Reshaping an antibody against an Absicoccus DUF3284 protein

A leucine at the end of a strand, just ahead of a proline-aspartate loop, forms a hydrophobic landmark on an otherwise largely polar site of this DUF3284 domain-containing protein from Absicoccus. The binder was an antibody Fv. Nothing was tested at the bench: all structures and binding effects are model predictions.

Target: MEIQMKLKVSAHDFYTLLIQSLINDIQNVTHHTITEQELLGYRYKKKSTQRKGSMIKVHVKKLLPDQEYLVHFTTSIDKSILHYQLTSIDEKHCLVTYTEEYSRFDQQELPASSLRAQKRRAKKMIKAIEQSIIKNSKSKQ

Starting antibody: VH: QVKLVQSGAEVKKPGASVKVSCKASGYTITKYPFAWVRQAPGQGLEWIGEIIPVIDHTNYAQKFQGRATMTADTSTSTVYMELSSLRSEDTAVYYCARFIIGSNSLGVWGQGTTVTVSS VL: DIQMTQSPSSLSASVGDRVTITCQASQDIRNYLNWYQQKPGKAPKLLIYYTNYLQSGVPSRFSGSGSGTDYTFTISSLQPEDIATYYCQQKILRTSTFGGGTKVEIK

Predicted starting complex, target first:
Amino acid sequence: MEIQMKLKVSAHDFYTLLIQSLINDIQNVTHHTITEQELLGYRYKKKSTQRKGSMIKVHVKKLLPDQEYLVHFTTSIDKSILHYQLTSIDEKHCLVTYTEEYSRFDQQELPASSLRAQKRRAKKMIKAIEQSIIKNSKSKQ
Amino acid sequence: QVKLVQSGAEVKKPGASVKVSCKASGYTITKYPFAWVRQAPGQGLEWIGEIIPVIDHTNYAQKFQGRATMTADTSTSTVYMELSSLRSEDTAVYYCARFIIGSNSLGVWGQGTTVTVSS
Amino acid sequence: DIQMTQSPSSLSASVGDRVTITCQASQDIRNYLNWYQQKPGKAPKLLIYYTNYLQSGVPSRFSGSGSGTDYTFTISSLQPEDIATYYCQQKILRTSTFGGGTKVEIK
């Protein structure tokens, strides 16, 4: 699944939020303090909220400041690849290319109708991130 | 694998216009930013501008503002650059190039189009 | 516009030599700097992006470093096939600027 969205936030601000969210997730799950410089290649495990008793392995595969964010999520039955690619338009705007790839190791096929639902959820999520960034920049005054 | 194939060489008189094409062979252009770069004989690379077709966005270097026009035709997977009011100093090889998505770098280049402006 | 000053304009070195090329920007470019190789009659080829990231398929003898306004490109051991002109490029915002180029020749 792939979408592209023009946002009313800079590539830097969007990337910064992604990095802050990743750091927060690692610290909440592992109870270890981690810096941005330690993130590339980092691996950790967390409990699945959707499949009780299941663990999710997280692997930070690529970070390119203000440009690219790539993370792999692996369970015993499936793999998800989340990929953000940011194109700066100007100081206040960017284009986000978001890709989410899902596969099962047992090769069971997903319903074809889920693609439109996945795209809607992804657009909603990215829009929420944009709004959070805009709100936070205003509240600092 | 993406290849960028540019239109053939052009010979123009001062004051004319030239329109160079750049076709992405067998692939859509809608999600990729593109740039145009030129190189005068024996000289370095010079940035002309960029286009992001999916959001209909263009930026031109100040030197080319008002003379350069970039367009895209998604139905033919082709980007264009038109330069008007040509002068002899516009004699150059004109390259199109495709950005790597999520990077400010030009990963795929066309073969170049020689434009000669002579009286 | 951000001006890029590339040095030297040309150099000659022996096979196996370490080669260093520098680029200086007129203002902080926050590591948004790329390096390209161009052989005579050919289009440029991307070697390094964002200061020090090696493009896929590019030999490890090529490297980049720097920050702020000062950036360096290095060939650790010059090979015969490295005869080319090298260009730096900044691309921080809406426009971009190339350095003047460095022609590398074998002695």
């Amino acid at each position: 699944m792939e979408i592209q969205m023009k946002l009313k936030v800079s590539a830097h601000d969007f990337y910064t939020l992604l990095i802050q969210s990743l750091i927060n997730d690692i610290q909440n799950v592992t109870h270890h303090t981690i810096t941005e410089q330690e993130l590339l290649g980092y691996r950790y495990k967390k409990k699945s909220t959707q499949r009780k008793g299941s663990m999710i392995k997280v692997h930070v595969k690529k970070l390119l400041p203000d440009q690219e964010y790539l993370v792999h999520f692996t369970t015993s039955i499936d793999k998800s690849i989340l990929h953000y690619q940011l194109t700066s338009i100007d100081e206040k705007h960017c284009l986000v290319t978001y890709t989410e790839e899902y596969s099962r190791f047992d090769q069971q096929e997903l319903p074809a109708s889920s693609l439109r639902a996945q795209k809607r959820r992804a657009k909603k999520m990215i829009k929420a991130i944009e709004q959070s960034i805009i709100k936070n920049s205003k509240s600092k005054q | 694998q993406v290849k960028l194939v540019q239109s053939g060489a052009e010979v123009k008189k001062p004051g004319a216009s030239v329109k160079v094409s750049c076709k992405a062979s067998g692939y859509t252009i809608t999600k990729y930013p593109f740039a145009w770069v030129r190189q005068a004989p024996g000289q370095g690379l010079e940035w002309i501008g960029e286009i992001i077709p999916v959001i209909d966005h263009t930026n031109y270097a100040q030197k080319f503002q008002g003379r350069a026009t970039m367009t895209a035709d998604t139905s033919t997977s082709t980007v264009y650059m038109e330069l008007s009011s040509l002068r002899s100093e516009d004699t150059a090889v004109y390259y199109c190039a495709r950005f790597i998505i999520g990077s400010n770098s030009l990963g795929v280049w066309g073969q170049g189009t020689t434009v000669t402006v002579s009286s | 516009d951000i001006q890029m000053t590339q040095s030297p304009s040309s150099l000659s070195a022996s096979v196996g030599d370490r080669v260093t090329i520098t680029c200086q920007a007129s203002q902080d470019i926050r590591n948004y700097l790329n390096w390209y190789q161009q052989k005579p009659g050919k289009a440029p080829k991307l070697l390094i992006y964002y200061t020090n990231y090696l493009q896929s398929g590019v030999p490890s003898r090529f490297s980049g470093s720097g920050s702020g306004t000062d950036y360096t490109f290095t060939i650790s051991s010059l090979q015969p096939e490295d005869i080319a002109t090298y260009y730096c490029q900044q691309k921080i915002l809406r426009t971009s600027t190339f350095g003047g180029g460095t022609k590398v020749e074998i002695k």

Numbering is sequential along each chain. Antibody residues are marked heavy or light, and all others belong to the target. Initially, the light chain's tyrosines gathered around Leu64 and its loop, while the heavy chain lay across neighbouring strands. Each mutant was compared with the parent, the best design up to that point.

1. Light Arg94→Val changed a CDR-L3 residue that rested against Asp90. Predicted binding was greatly improved, making this the parent. Valine settled against Ser88, and heavy Ile52 reached Thr87 and Ile89, although heavy Ile101 lost contacts. The arginine had formed no salt bridge, so a compact side chain may have suited this strand better.

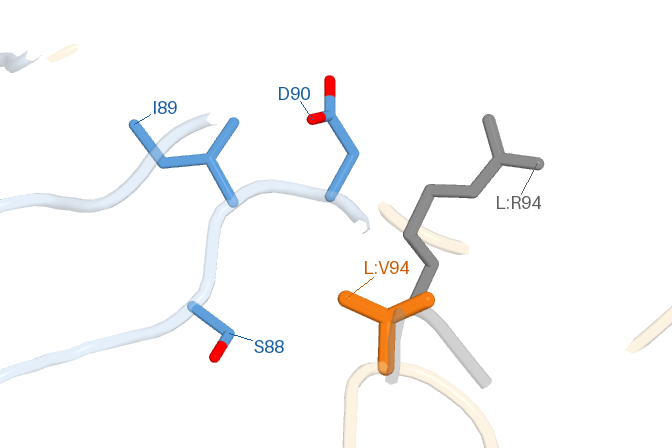
Light Arg94→Val beside Ser88, Ile89 and Asp90, with the old side chain gray, the new one orange and target residues blue. Throughout, dashed lines are the polar contacts of just the one model drawn; some don't hold up in repeat predictions, and the text doesn't count them.

2. Heavy Thr28→Asn, at a position without lasting contact, accompanied light Tyr32→Arg in CDR-L1, where tyrosine hydrogen-bonded to Asp66 and the Pro65 backbone. The pair was predicted to be beneficial and was kept. Arginine preserved the backbone bond and formed a salt bridge with Asp66, while heavy Asn28 stayed uninvolved. Charge pairing is a plausible explanation, though neither mutation was tried alone.

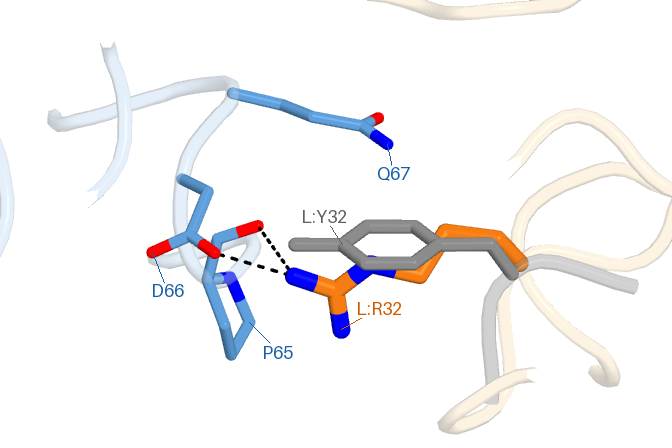
Light Tyr32→Arg with Pro65, Asp66 and Gln67.

3. Light Tyr53→Pro and light Leu93→Gly replaced side chains lying against Lys62 and Leu64, and against Glu91, respectively. Predicted binding was essentially unchanged, and the parent stayed. Neither replacement held a contact, but the backbone of heavy Gly102 and heavy Ser103 gained hydrogen bonds to Gln67, perhaps offsetting the losses.

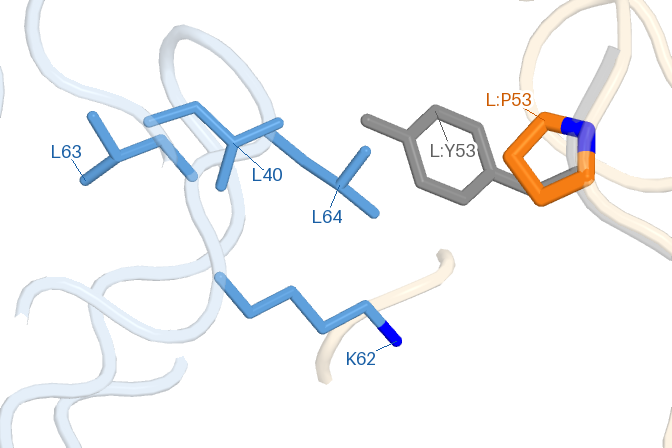
Light Tyr53→Pro near Leu40, Lys62, Leu63 and Leu64.

4. Light Gln55→His altered a residue with no stable contact, and light Val94→Thr altered the one against Ser88. Together they were predicted to be neutral and were not adopted. Histidine made no lasting contact either, and threonine only grazed Ser88, Ile89 and Asp90. Its valine-like shape may explain the tolerance.

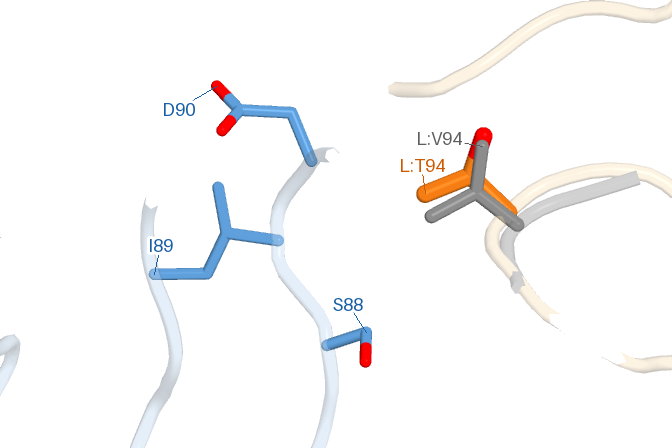
Light Val94→Thr beside Ser88, Ile89 and Asp90.

5. Heavy Ile101→Leu was paired with light Leu93→Phe. The CDR-H3 isoleucine lay on Gln85 and Thr97, with a backbone hydrogen bond to Gln85, and the leucine touched Glu91. Predicted binding improved, giving a new parent. Heavy Leu101 retained those contacts, phenylalanine spread across Ser88, Asp90 and Glu91, and heavy Gly102 and heavy Ser103 bonded to Gln67. Either the broader ring or a better-seated CDR-H3 could be responsible.

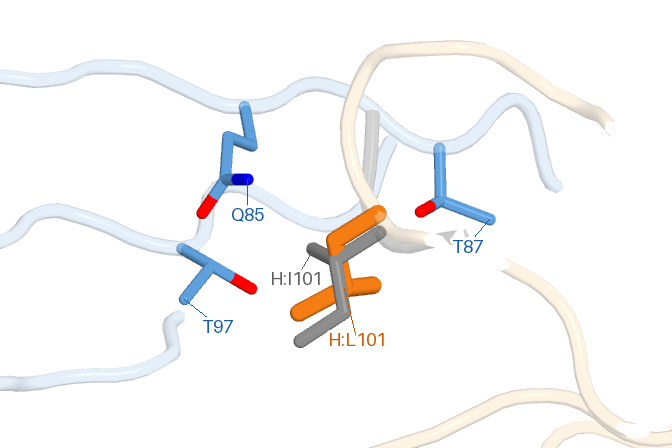
Heavy Ile101→Leu with Gln85, Thr87 and Thr97.

6. Heavy Asn59→Pro changed a CDR-H2 residue that brushed Ile89, and heavy Leu101→Glu changed the one covering Gln85 and Thr97. This mutant was predicted to be strongly deleterious. No reliable complex emerged, so contacts cannot explain it. Burying a carboxylate may be costly, and proline may distort the backbone.

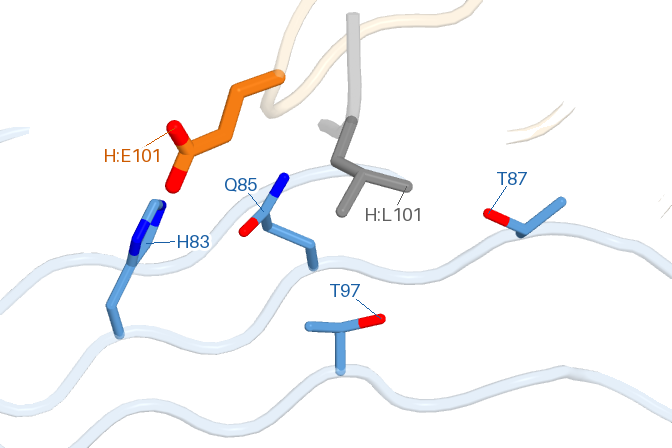
Heavy Leu101→Glu near His83, Gln85, Thr87 and Thr97.

7. Heavy Ile55→Leu came with heavy Ser103→Gly. The isoleucine in CDR-H2 sat against Lys6 and Ile89, while the serine's backbone bonded to Gln67. Predicted binding was reduced. Leucine additionally reached Leu95, but CDR-H3 lost its backbone bonds to Gln67 and Gln85. The extra glycine may have loosened that loop.

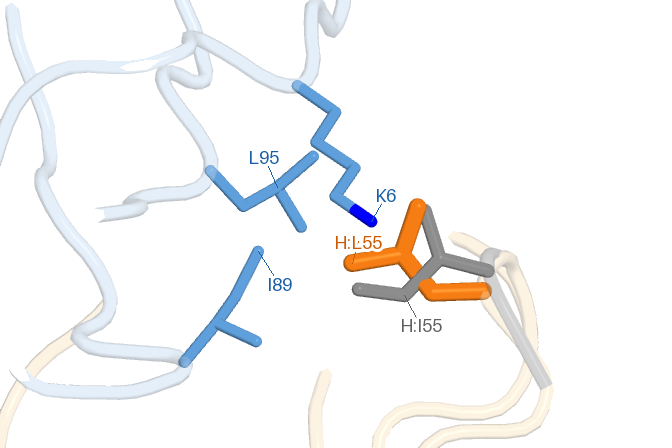
Heavy Ile55→Leu among Lys6, Ile89 and Leu95.

8. Heavy Ile55→Val shortened the side chain on Lys6 and Ile89, and light Phe93→Leu removed the ring spanning Ser88, Asp90 and Glu91. The result was predicted to be neutral, leaving the parent in place. Valine kept both partners, whereas leucine touched only Glu91. The ring's wider reach therefore seemed dispensable, at least in this combination.

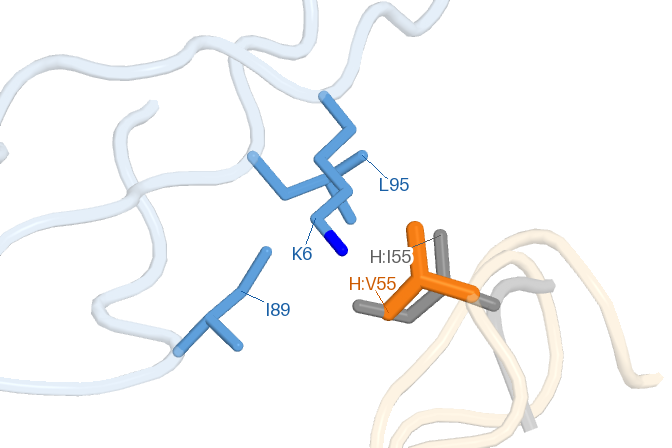
Heavy Ile55→Val among Lys6, Ile89 and Leu95.

9. Light Tyr49→Val and light Tyr50→Phe changed adjacent aromatics. The first, a framework residue, hydrogen-bonded to Lys62 and leaned on Lys62 and Leu64. The second, in CDR-L2, covered Leu64, Pro65 and Gln67. Predicted binding was reduced. Phenylalanine preserved its contacts, but valine made no lasting ones, and the CDR-H3 bonds to Gln67 disappeared. Losing the reach and hydroxyl of light Tyr49 is the likelier cause.

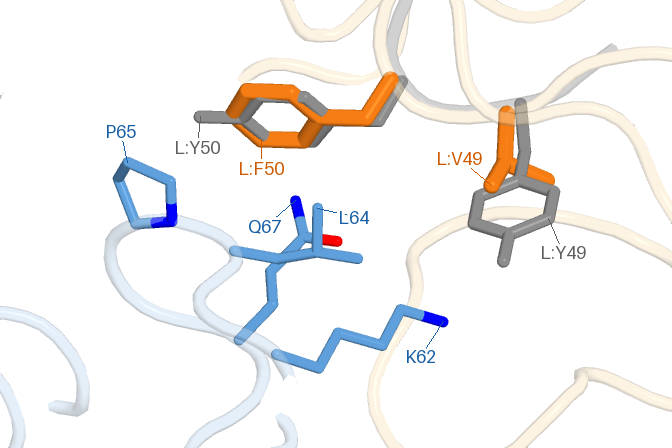
Light Tyr49→Val and light Tyr50→Phe with Lys62, Leu64, Pro65 and Gln67.

10. Heavy Gly102→His added a side chain where the backbone bonded to Gln67, while light Val94→Gly removed the one against Ser88. Predicted binding was sharply reduced. Histidine kept the Gln67 bond, bonded through its backbone to Gln85 and pressed against Glu68 and Gln85, and light Gly94 made a backbone bond with Ile89. However, heavy Leu101 and heavy His57 lost their bonds to Gln85 and Ile89, suggesting that the new contacts displaced existing ones.

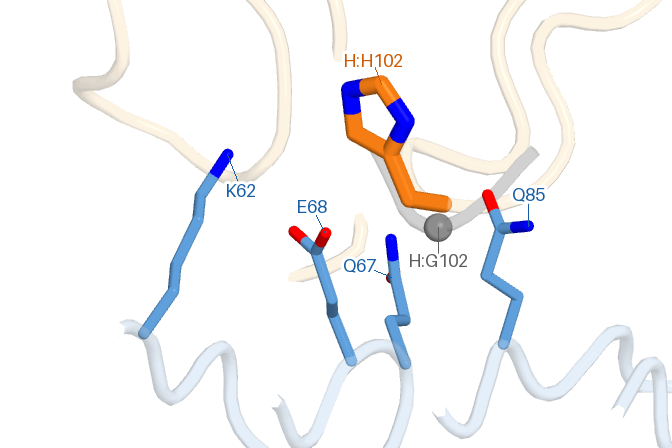
Heavy Gly102→His near Lys62, Gln67, Glu68 and Gln85.

11. Heavy Gly102→Ala, made alone, added just a methyl group to that Gln67-bonding glycine. It was predicted to be deleterious. Like histidine, alanine kept the bond, touched Glu68 and Gln85, and took over the Gln85 hydrogen bond from heavy Leu101. The loop probably needs either the minimal size of glycine or a backbone shape that glycine adopts most easily.

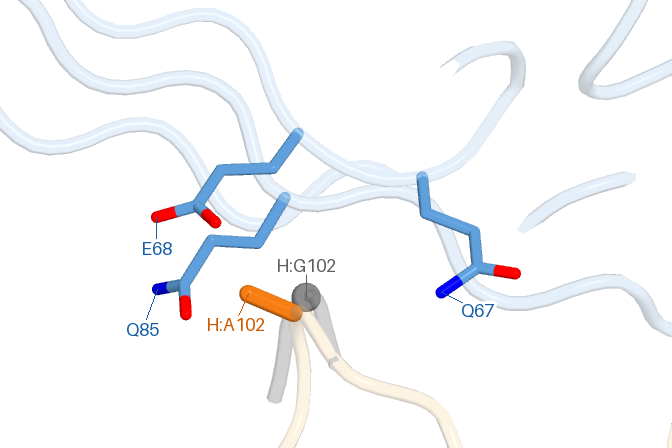
Heavy Gly102→Ala with Gln67, Glu68 and Gln85.

12. Heavy Pro33→Tyr enlarged a CDR-H1 residue that skimmed Thr87, and light Tyr49→Pro replaced the ring on Lys62 and Leu64. Predicted binding was greatly reduced, and the model could not place the antibody with confidence. Crowding near Thr87, loss of the tyrosine or a strained framework are all possible causes.

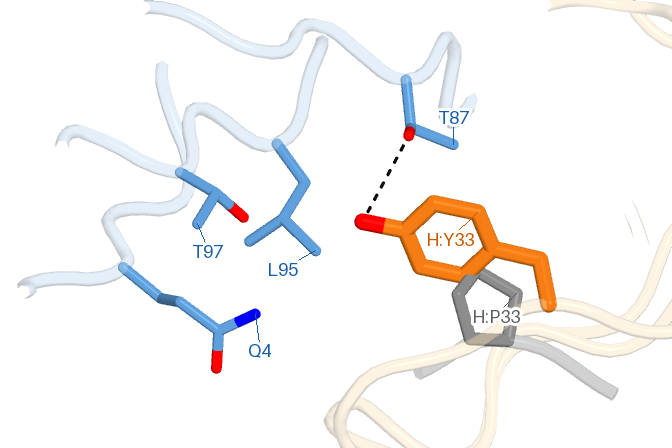
Heavy Pro33→Tyr near Gln4, Thr87, Leu95 and Thr97.

13. Heavy Thr30→Arg, at a position in faint contact with Gln4, joined heavy Gly102→Ile at the backbone link to Gln67. The combination was predicted to be highly deleterious. Arginine still only brushed Gln4. Isoleucine met Glu68 but lost the Gln67 bond, and light Phe93 came away from the target. This again fit a need for glycine, although arginine may have contributed.

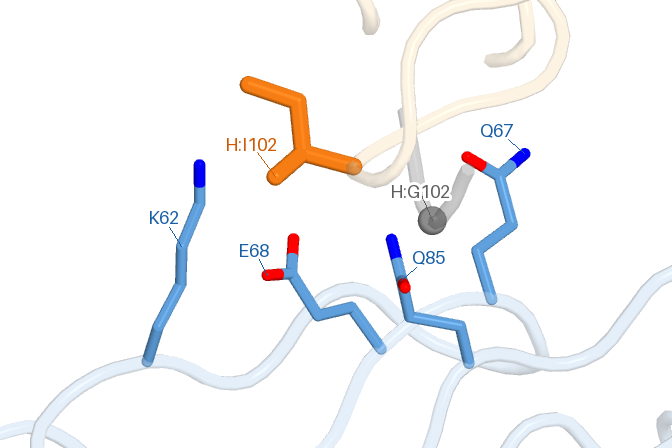
Heavy Gly102→Ile near Lys62, Gln67, Glu68 and Gln85.

14. Light Tyr50→Ile, a single mutation, replaced the ring over Leu64, Pro65 and Gln67. Predicted binding was markedly reduced. Isoleucine reached only Leu64, and light Tyr49 lost its Lys62 hydrogen bond. The Gln67 bonds from heavy Gly102 and heavy Ser103 gave way to one from heavy Asn104. Hydrophobicity alone seemed insufficient, and a flat ring probably covers this patch better.

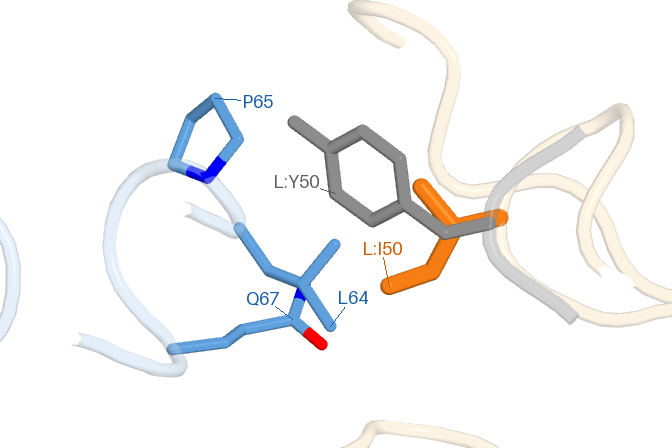
Light Tyr50→Ile with Leu64, Pro65 and Gln67.

15. Heavy Leu101→Tyr changed the residue on Gln85 and Thr97, and light Arg32→Lys changed the one bonded to Asp66 and the Pro65 backbone. They were predicted to be deleterious. Tyrosine made only glancing contact with Glu68 and Gln85, while lysine kept the salt bridge but lost the backbone bond. The ring may have been too bulky, and lysine lacks arginine's broad hydrogen-bonding head.

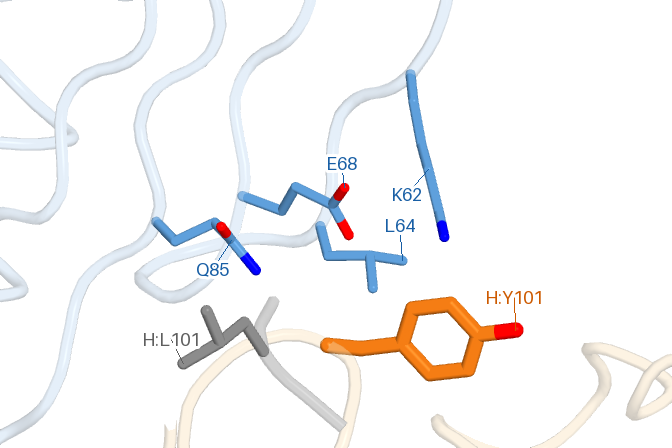
Heavy Leu101→Tyr near Lys62, Leu64, Glu68 and Gln85, with the old binder overlaid on the new pose.

The best design was mutant 5, carrying heavy Thr28→Asn and Ile101→Leu with light Tyr32→Arg, Leu93→Phe and Arg94→Val. Its predicted binding was greatly improved over the start, and its interface was modelled with confidence.

Final antibody: VH: QVKLVQSGAEVKKPGASVKVSCKASGYNITKYPFAWVRQAPGQGLEWIGEIIPVIDHTNYAQKFQGRATMTADTSTSTVYMELSSLRSEDTAVYYCARFILGSNSLGVWGQGTTVTVSS VL: DIQMTQSPSSLSASVGDRVTITCQASQDIRNRLNWYQQKPGKAPKLLIYYTNYLQSGVPSRFSGSGSGTDYTFTISSLQPEDIATYYCQQKIFVTSTFGGGTKVEIK

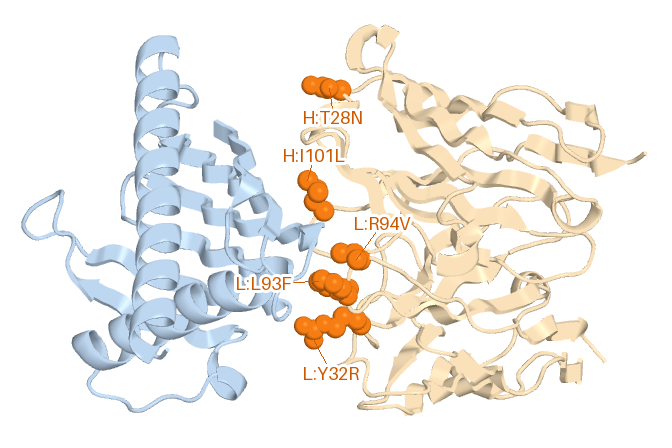
The final complex, with the target pale blue, the binder pale orange and side chains that differ from the start as orange spheres.

For this target, the predictions favor aromatic cover from Lys62 to Pro65, particularly tyrosine at light 49 and a ring at light 50. Asp66 suits positive partners, supplied by light Arg30 and light Arg32. CDR-H3 did best with leucine at heavy 101 over Gln85 and Thr97, followed by glycine and serine presenting their backbone to Gln67. A compact valine or threonine suits light 94 near Ser88, and a branched hydrophobic residue suits heavy 55 against Lys6 and Ile89. Heavy Lys31 pairs with Glu2 and heavy His57 bonds to the Ile89 backbone, though neither was varied. Light 53 and light 93 appeared more forgiving.

The predictions argue most directly against adding a side chain at heavy 102 or removing the ring at light 50. Paired mutations also caution against losing light Tyr49 or placing a charge or bulky ring at heavy 101.